# Mutating a nanobody against a Tsi6 domain-containing protein

The target is a Tsi6 domain-containing protein from a Xanthomonadales bacterium.

Target sequence: MCSWYIETRAEFFEVLDRAITQVQARCNAVPAQPMYRSILRQLQAMQAWTADGRTPLEAERDRIDIGLIAIREIDPQDDDDNADLHELLVQLGGYFEEWPDDETPIPEASETGSPGAD

Starting nanobody, numbered sequentially along the chain: QVQLVESGGGLVQAGGSLRLSCAASGRAGYIPTTGWFRQAPGKERESVAAIRSYDDRTHYADSVKGRFTISRDNSKNTVYLQMNSLKPEDTAVYYCAASHRPRGMKESYYKYWGQGTQVTVSS

The predicted pose of the binder on its target:
């Protein structure tokens, strides 16, 4: 079982791009399914609201429920593509809701530590 | 925007059991991760257990594995910690905590915290 989590702002944007690509493909494949179009609009809004390092407003974060949609509607047990998309959307939703400080490692700090005490 | 209230603490003899509850309100339906932490007198707060609400994946501190079980109510918004085979060293204030990020047990991941409930295990 592979465990991964969005930890840095760069990772958030990489995962966001991946999710947009996957959901766009689903919109194209099943155009009658409004769920994927709703998810796509939310992902694109997240992208727009965070452009150029902008911090999303609480009201903007309140409008995003892609993680809940994934939990309710995208069964990770159906196939590997569903499991991947499900996890991307849950991870993005959670990160966007909290919008934590960027945790990108600082290279000089990582070079000063000996193994040990932590 | 999320409020957590612990309950179920109390005094119990060694070998006994208690069940803690964590009730969440506000936007709790969007909270994928809930955890329990504890702080004994004079010690740093430590992680105990965590659960991801959407797949029920659980994590436990080594000191409680096999004795404690974290679970959630399918009806929503409540997470439990069943504590069995209690020992005096389990004496602590137990805190419920929640995070929008679906991550394990690291304290810094948790944005929302309850006020705690006391558990005292007598020998």
């Amino acid at each position: 079982m592979c465990s991964w989590y969005i930890e840095t702002r760069a990772e958030f944007f990489e995962v966001l791009d991946r999710a947009i690509t996957q959901v766009q493909a689903r919109c194209n494949a099943v155009p009658a399914q409004p769920m994927y179009r709703s998810i796509l609009r939310q992902l694109q809004a997240m992208q727009a609201w965070t452009a150029d390092g902008r911090t999303p407003l609480e009201a903007e974060r309140d409008r995003i429920d892609i993680g809940l949609i994934a939990i309710r509607e995208i069964d990770p047990q159906d196939d590997d593509d569903n499991a991947d998309l499900h996890e991307l959307l849950v991870q993005l939703g959670g990160y966007f809701e909290e919008w934590p400080d960027d945790e990108t490692p600082i290279p000089e700090a990582s070079e000063t530590g000996s193994p040990g005490a932590d | 925007q999320v409020q957590l209230v612990e309950s179920g603490g109390g005094l119990v003899q060694a070998g006994g059991s208690l069940r803690l509850s964590c009730a969440a309100s506000g936007r709790a339906g969007y909270i994928p991760t809930t955890g329990w932490f504890r702080q004994a007198p004079g010690k740093e707060r430590e992680s105990v257990a965590a659960i991801r609400s959407y797949d029920d994946r659980t994590h436990y501190a080594d000191s409680v594995k096999g004795r404690f079980t974290i679970s959630r109510d399918n009806s929503k918004n409540t997470v439990y910690l069943q504590m069995n085979s209690l020992k005096p060293e389990d004496t602590a204030v137990y805190y419920c905590a929640a995070s929008h990020r679906p991550r394990g047990m690291k304290e810094s991941y948790y944005k929302y915290w309850g006020q705690g409930t006391q558990v005292t295990v007598s020998s």

All structures and effects on binding here come from computer prediction, not laboratory measurement.

## Step 1: Y30Q

Computationally, the binder carrying Y30Q binds less well than the starting design. Y30, in the binder's CDR1, rests against L68 on a target helix. With glutamine, the complex has no reliable pose, perhaps because a smaller polar side chain covers the leucine poorly.

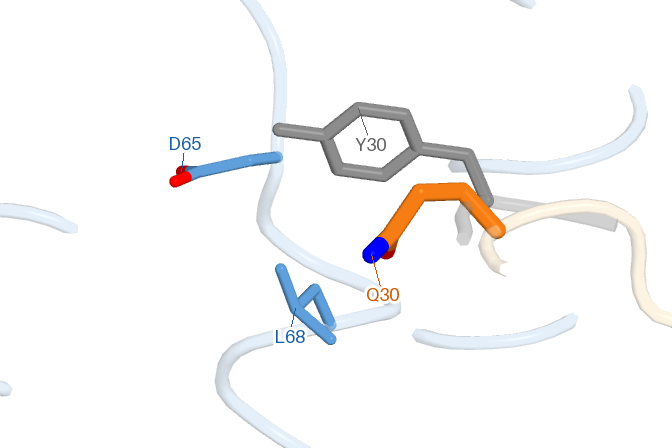
Y30Q laid onto the earlier pose near target D65 and L68, with the old side chain gray, the new one orange and target residues blue. Dashes in these pictures mark polar contacts in a single prediction; the discussion ignores those that don't recur across predictions.

## Step 2: R27F and Y54V

The predicted binding verdict on R27F with Y54V: worsened. R27 in CDR1 forms salt bridges with target D62 and E97, while Y54 in CDR2 lies against target I71, H86 and V90. The pair removes a charge and a large ring, and the pose becomes uncertain. Either loss could be responsible.

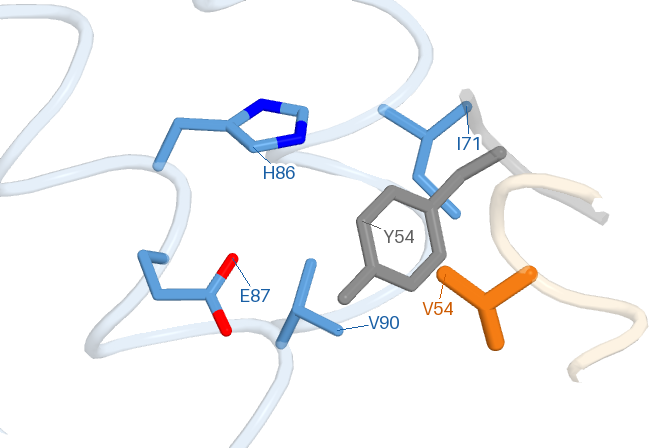
Y54V with target I71, H86, E87 and V90.

## Step 3: R27K

Upon R27K, the complex is predicted to form less readily. Lysine keeps the positive charge facing target D62 and E97, yet no dependable pose emerges. In this setting, arginine's longer reach and broader charged tip may help it span both acids.

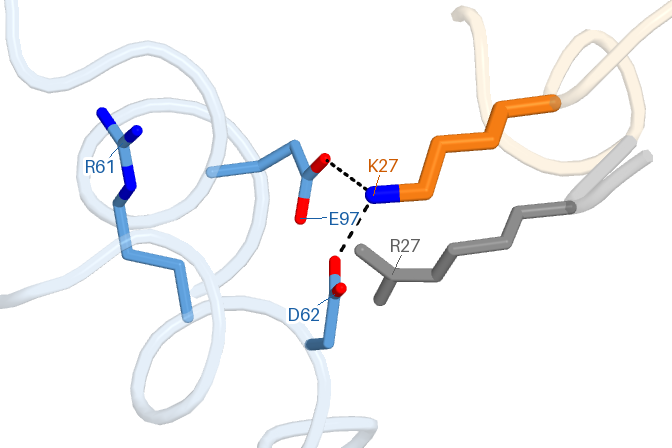
R27K with target R61, D62 and E97.

## Step 4: R52S

With R52S, the binder is expected to bind about equally well. Serine gives up this CDR2 position's salt bridge to target E87, and binder R101 loses its bridge to target E103. Meanwhile, binder Y54 shifts from I71 to E87 and Y30 picks up I71, which may compensate. The parent sequence, our best design so far, keeps R52.

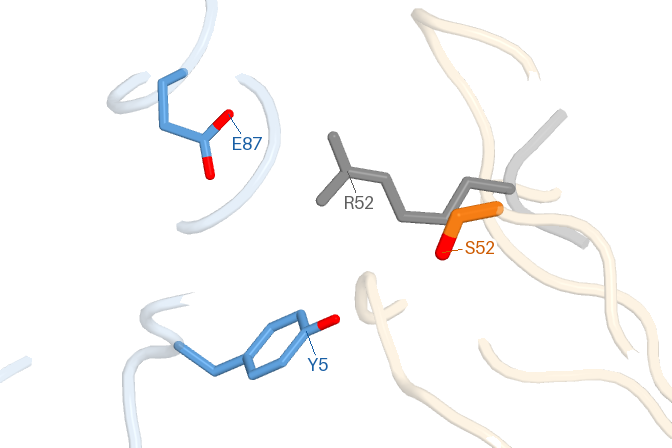
R52S with target Y5 and E87.

## Step 5: Y54E

The short version for Y54E: likely worse binding. Tyrosine covers the target's nonpolar I71 and V90, whereas glutamate would bring a negative charge to that patch, close to target E87. The variant's placement is uncertain, so this mismatch is an inference.

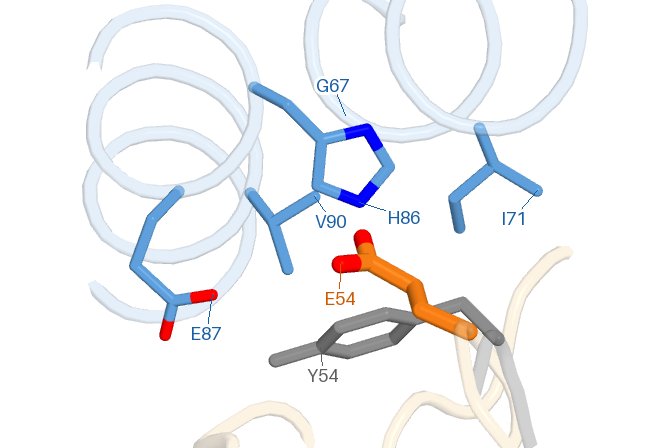
Y54E laid onto the earlier pose near target G67, I71, H86, E87 and V90.

## Step 6: Y54G and R103K

Relative to the parent sequence, Y54G with R103K makes a poorer predicted binder. Glycine removes the ring at 54 entirely. Lysine replaces a CDR3 arginine that leans on Y5 and pairs with E7 in the target's N-terminal loop. No clear pose results, and the two effects cannot be separated.

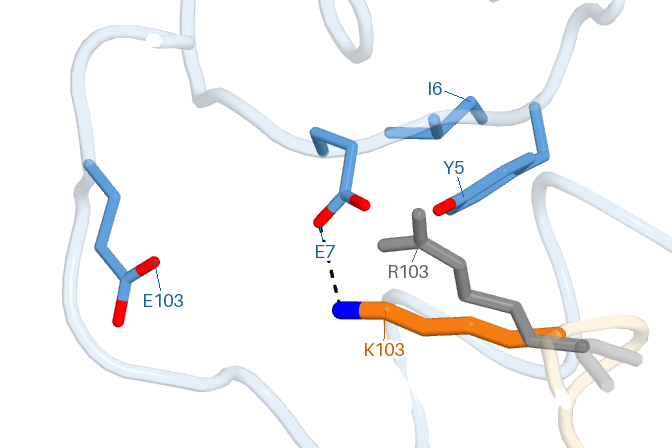
R103K with target Y5, I6, E7 and E103.

## Step 7: R52W and R57M

Computationally, the binder carrying R52W and R57M binds comparably to the parent sequence. These CDR2 arginines meet target E87 and M1, respectively, and both replacements are uncharged. The variant lacks a trustworthy pose, so contacts cannot explain the tie. Neither mutation is kept.

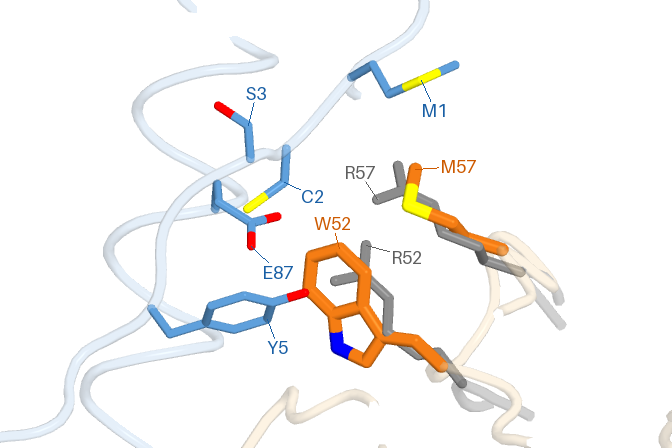
R52W and R57M with target M1, C2, S3, Y5 and E87.

## Step 8: R57L

The predicted binding verdict on R57L: steady. Leucine loses the contact with target M1 and finds no lasting replacement. Elsewhere, binder Y30 gains contacts with target G93 and G94, Y54 trades I71 for E87, and R101 and R103 let go of target E103 and Y5, respectively. R57 looks dispensable, but the parent sequence stays as it is.

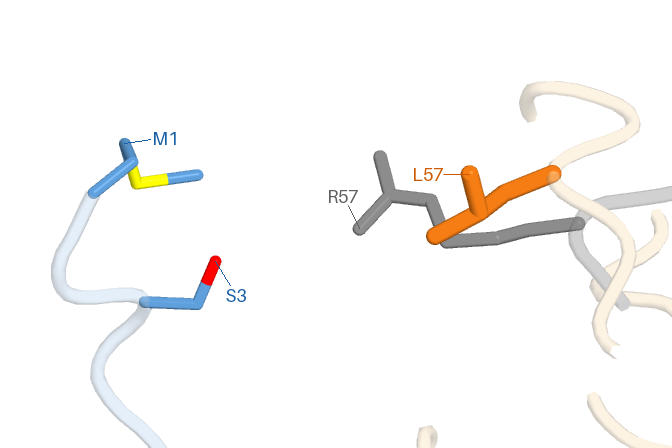
R57L with target M1 and S3.

## Step 9: P102D

Upon P102D, the modelled complex forms less readily. P102 in CDR3 sits against V90 and Q91 on a target helix, and with aspartate the pose is unresolved. Proline offers a nonpolar ring and stiffens the loop. Aspartate probably sacrifices both benefits while adding negative charge near an acidic surface.

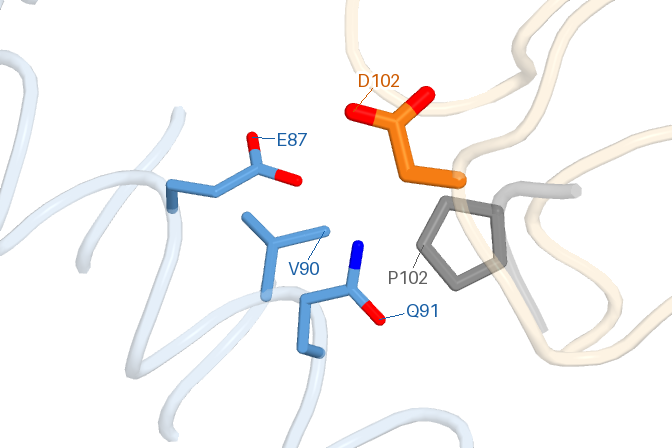
P102D with target E87, V90 and Q91.

## Step 10: R103V

If R103V is made, the binder is predicted to bind better. Valine keeps the contact with target Y5 but drops the salt bridge to E7, which now hydrogen-bonds to binder Y109. The backbone of binder P102 gains a hydrogen bond to target Q91, while R57 leaves target M1 and R101 loses its bridge to target E103.

A compact side chain may let CDR3 settle more snugly, outweighing the lost charge pairs. V103 joins the parent sequence.

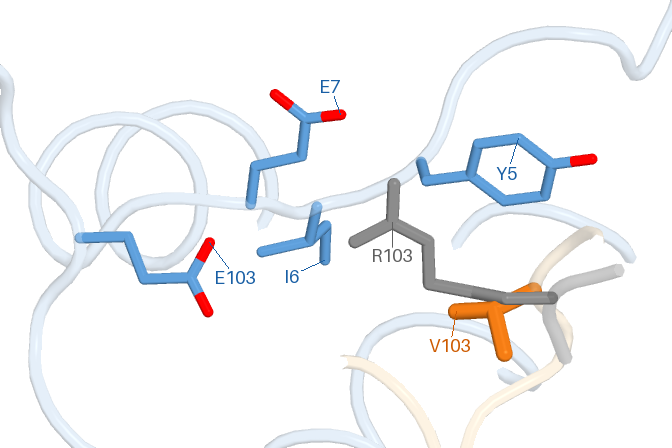
R103V with target Y5, I6, E7 and E103.

## Step 11: S99T

The short version for S99T: likely better binding. Serine and threonine both hydrogen-bond to target E98 from this CDR3 position. Binder R57 gains a hydrogen bond to target S3, and R101 loses contact with target G94. Threonine's extra methyl group may steady the loop, though the contacts give no clear reason. T99 is carried forward.

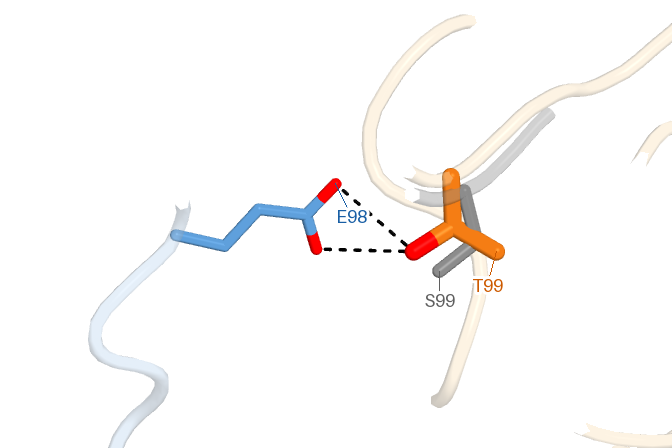
S99T with target E98.

## Step 12: Y112E

Relative to the parent sequence, Y112E makes a poorer binder in the prediction. Y112 in CDR3 only grazes target E98, and glutamate makes no consistent contact. So little is lost directly that charge repulsion, or lost support for the loop, seems a likelier cause.

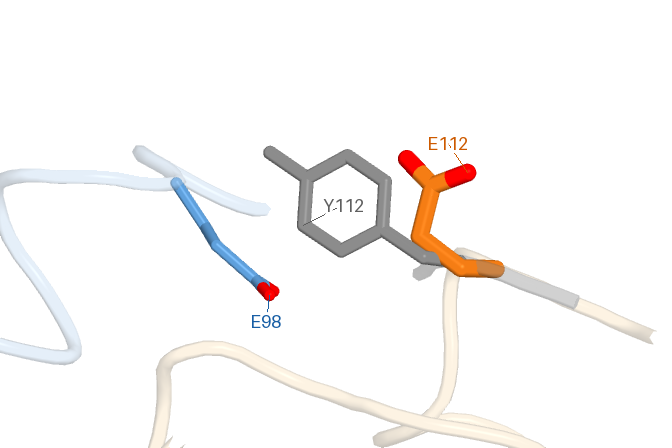
Y112E with target E98.

## Step 13: V103I

Computationally, the binder carrying V103I binds far less well than the parent sequence. Isoleucine still touches target Y5, but binder Y109 no longer does. The extra carbon may crowd Y109 away from the ring, although that one contact hardly explains so large a drop.

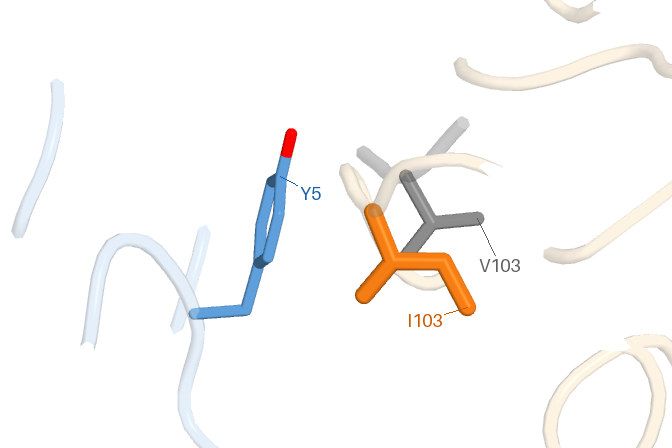
V103I with target Y5.

## Step 14: H100Y

The predicted binding verdict on H100Y: worsened. Both residues lie against target E97 and E98 and hydrogen-bond to E98 through the CDR3 backbone. Histidine also bonds to E98 through its side chain. Tyrosine does not, presumably because its hydroxyl sits too far out.

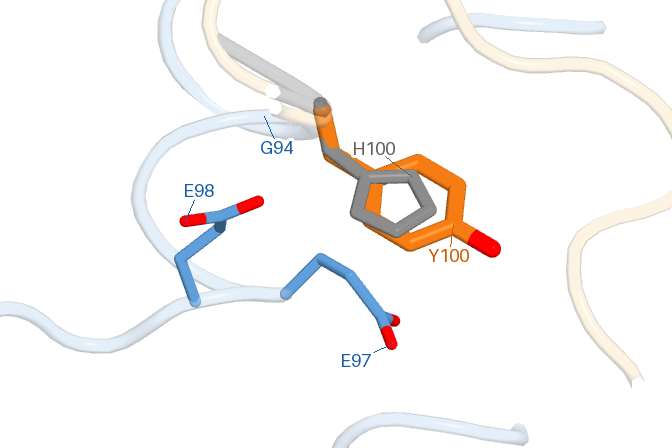
H100Y with target G94, E97 and E98.

## Step 15: Y54I and T99R

Upon Y54I and T99R, the complex is predicted to form far less readily. In the parent sequence, Y54 covers target I71, H86 and V90 and hydrogen-bonds to E87, while T99 bonds to target E98. Isoleucine has no hydroxyl, and arginine may be too bulky despite its complementary charge. With both changed and no reliable pose, neither can be singled out.

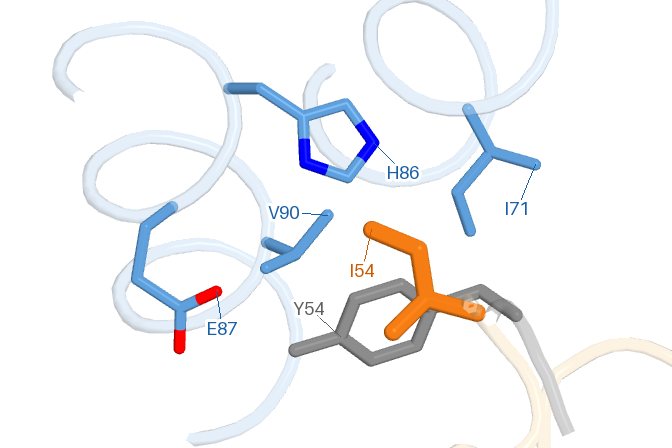
Y54I laid onto the earlier pose near target I71, H86, E87 and V90.

## Step 16: G104Y

With G104Y, the binder is expected to bind much worse. G104 in CDR3 just brushes target Y5, and tyrosine finds no stable partner. Binder Y54 and R57 lose their hydrogen bonds to target E87 and S3, and R101 comes off target P100. Such scattered losses suggest that the loop needs glycine's small size or backbone freedom.

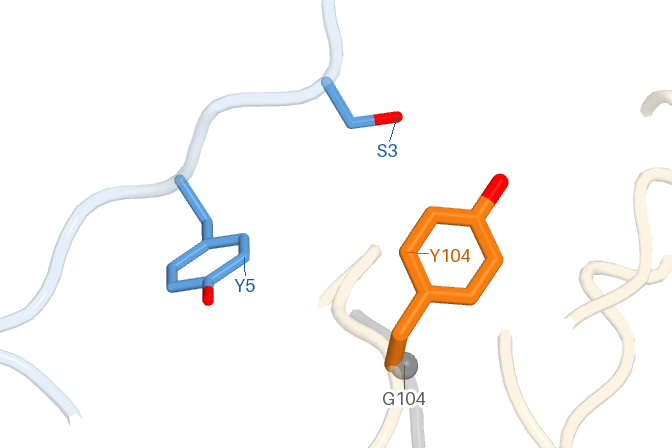
G104Y with target S3 and Y5.

## Step 17: R27K and Y30K

The short version for R27K with Y30K: likely better binding. K27 keeps arginine's salt bridges to target D62 and E97 and adds one to E58. K30 leaves the tyrosine's partners, target L68 and I71, for another bridge to E97. Binder Y54 gains target G67 and L68 while giving up H86 and its hydrogen bond to E87, and R101 loses target Y95.

CDR1 now meets an acidic patch with two positive charges, and Y54 takes over L68, which plausibly explains the gain. R27K alone fared worse in step 3, on an earlier parent sequence, and Y30K is never tested alone, so the credit belongs to the pair. Both are kept.

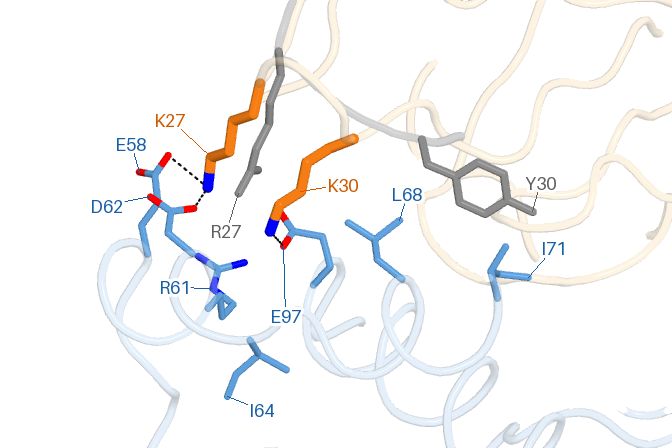
R27K and Y30K with target E58, R61, D62, I64, L68, I71 and E97.

## What this target wants from a binder

The best design overall carries R27K, Y30K, S99T and R103V. It has a confidently modelled interface and is predicted to bind far better than the start.

Final sequence: QVQLVESGGGLVQAGGSLRLSCAASGKAGKIPTTGWFRQAPGKERESVAAIRSYDDRTHYADSVKGRFTISRDNSKNTVYLQMNSLKPEDTAVYYCAATHRPVGMKESYYKYWGQGTQVTVSS

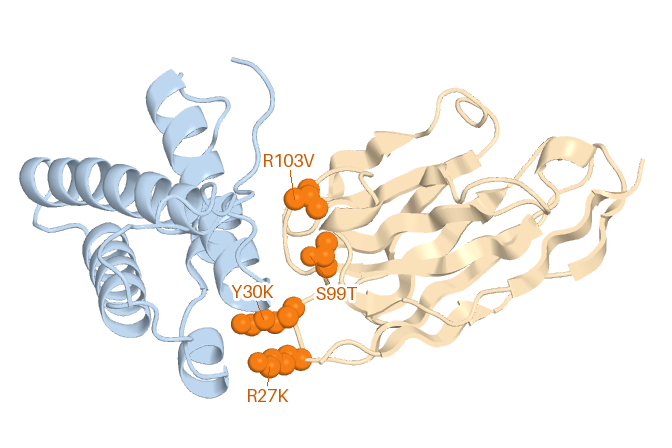
The final complex, with the target pale blue, the binder pale orange and side chains that differ from the start as orange spheres.

The predictions favor positive charge in CDR1, with K27 and K30 together facing target E58, D62 and E97. In CDR2, they favor tyrosine at 54, covering target G67, L68, I71 and V90: every variant replacing it fares worse, though only Y54E tests that position alone. Binder R52 pairs with target E87, but both it and R57 appear replaceable.

In CDR3, the predictions reward a close fit. They prefer threonine at 99, histidine at 100 beside target E97 and E98, and proline at 102 against target V90, Q91 and G94. Valine at 103 touches target Y5, with binder Y109 engaging Y5 and E7, and position 104 does better as glycine. Binder R101 and K111 also lie against target E98, and R101 reaches the target's I6 backbone and P100, though neither these two nor Y109 is mutated here.

The predictions disfavor new acidic side chains at 54, 102 and 112, and extra bulk at 100, 103 and 104, where even the change from valine to isoleucine carries a large computed cost.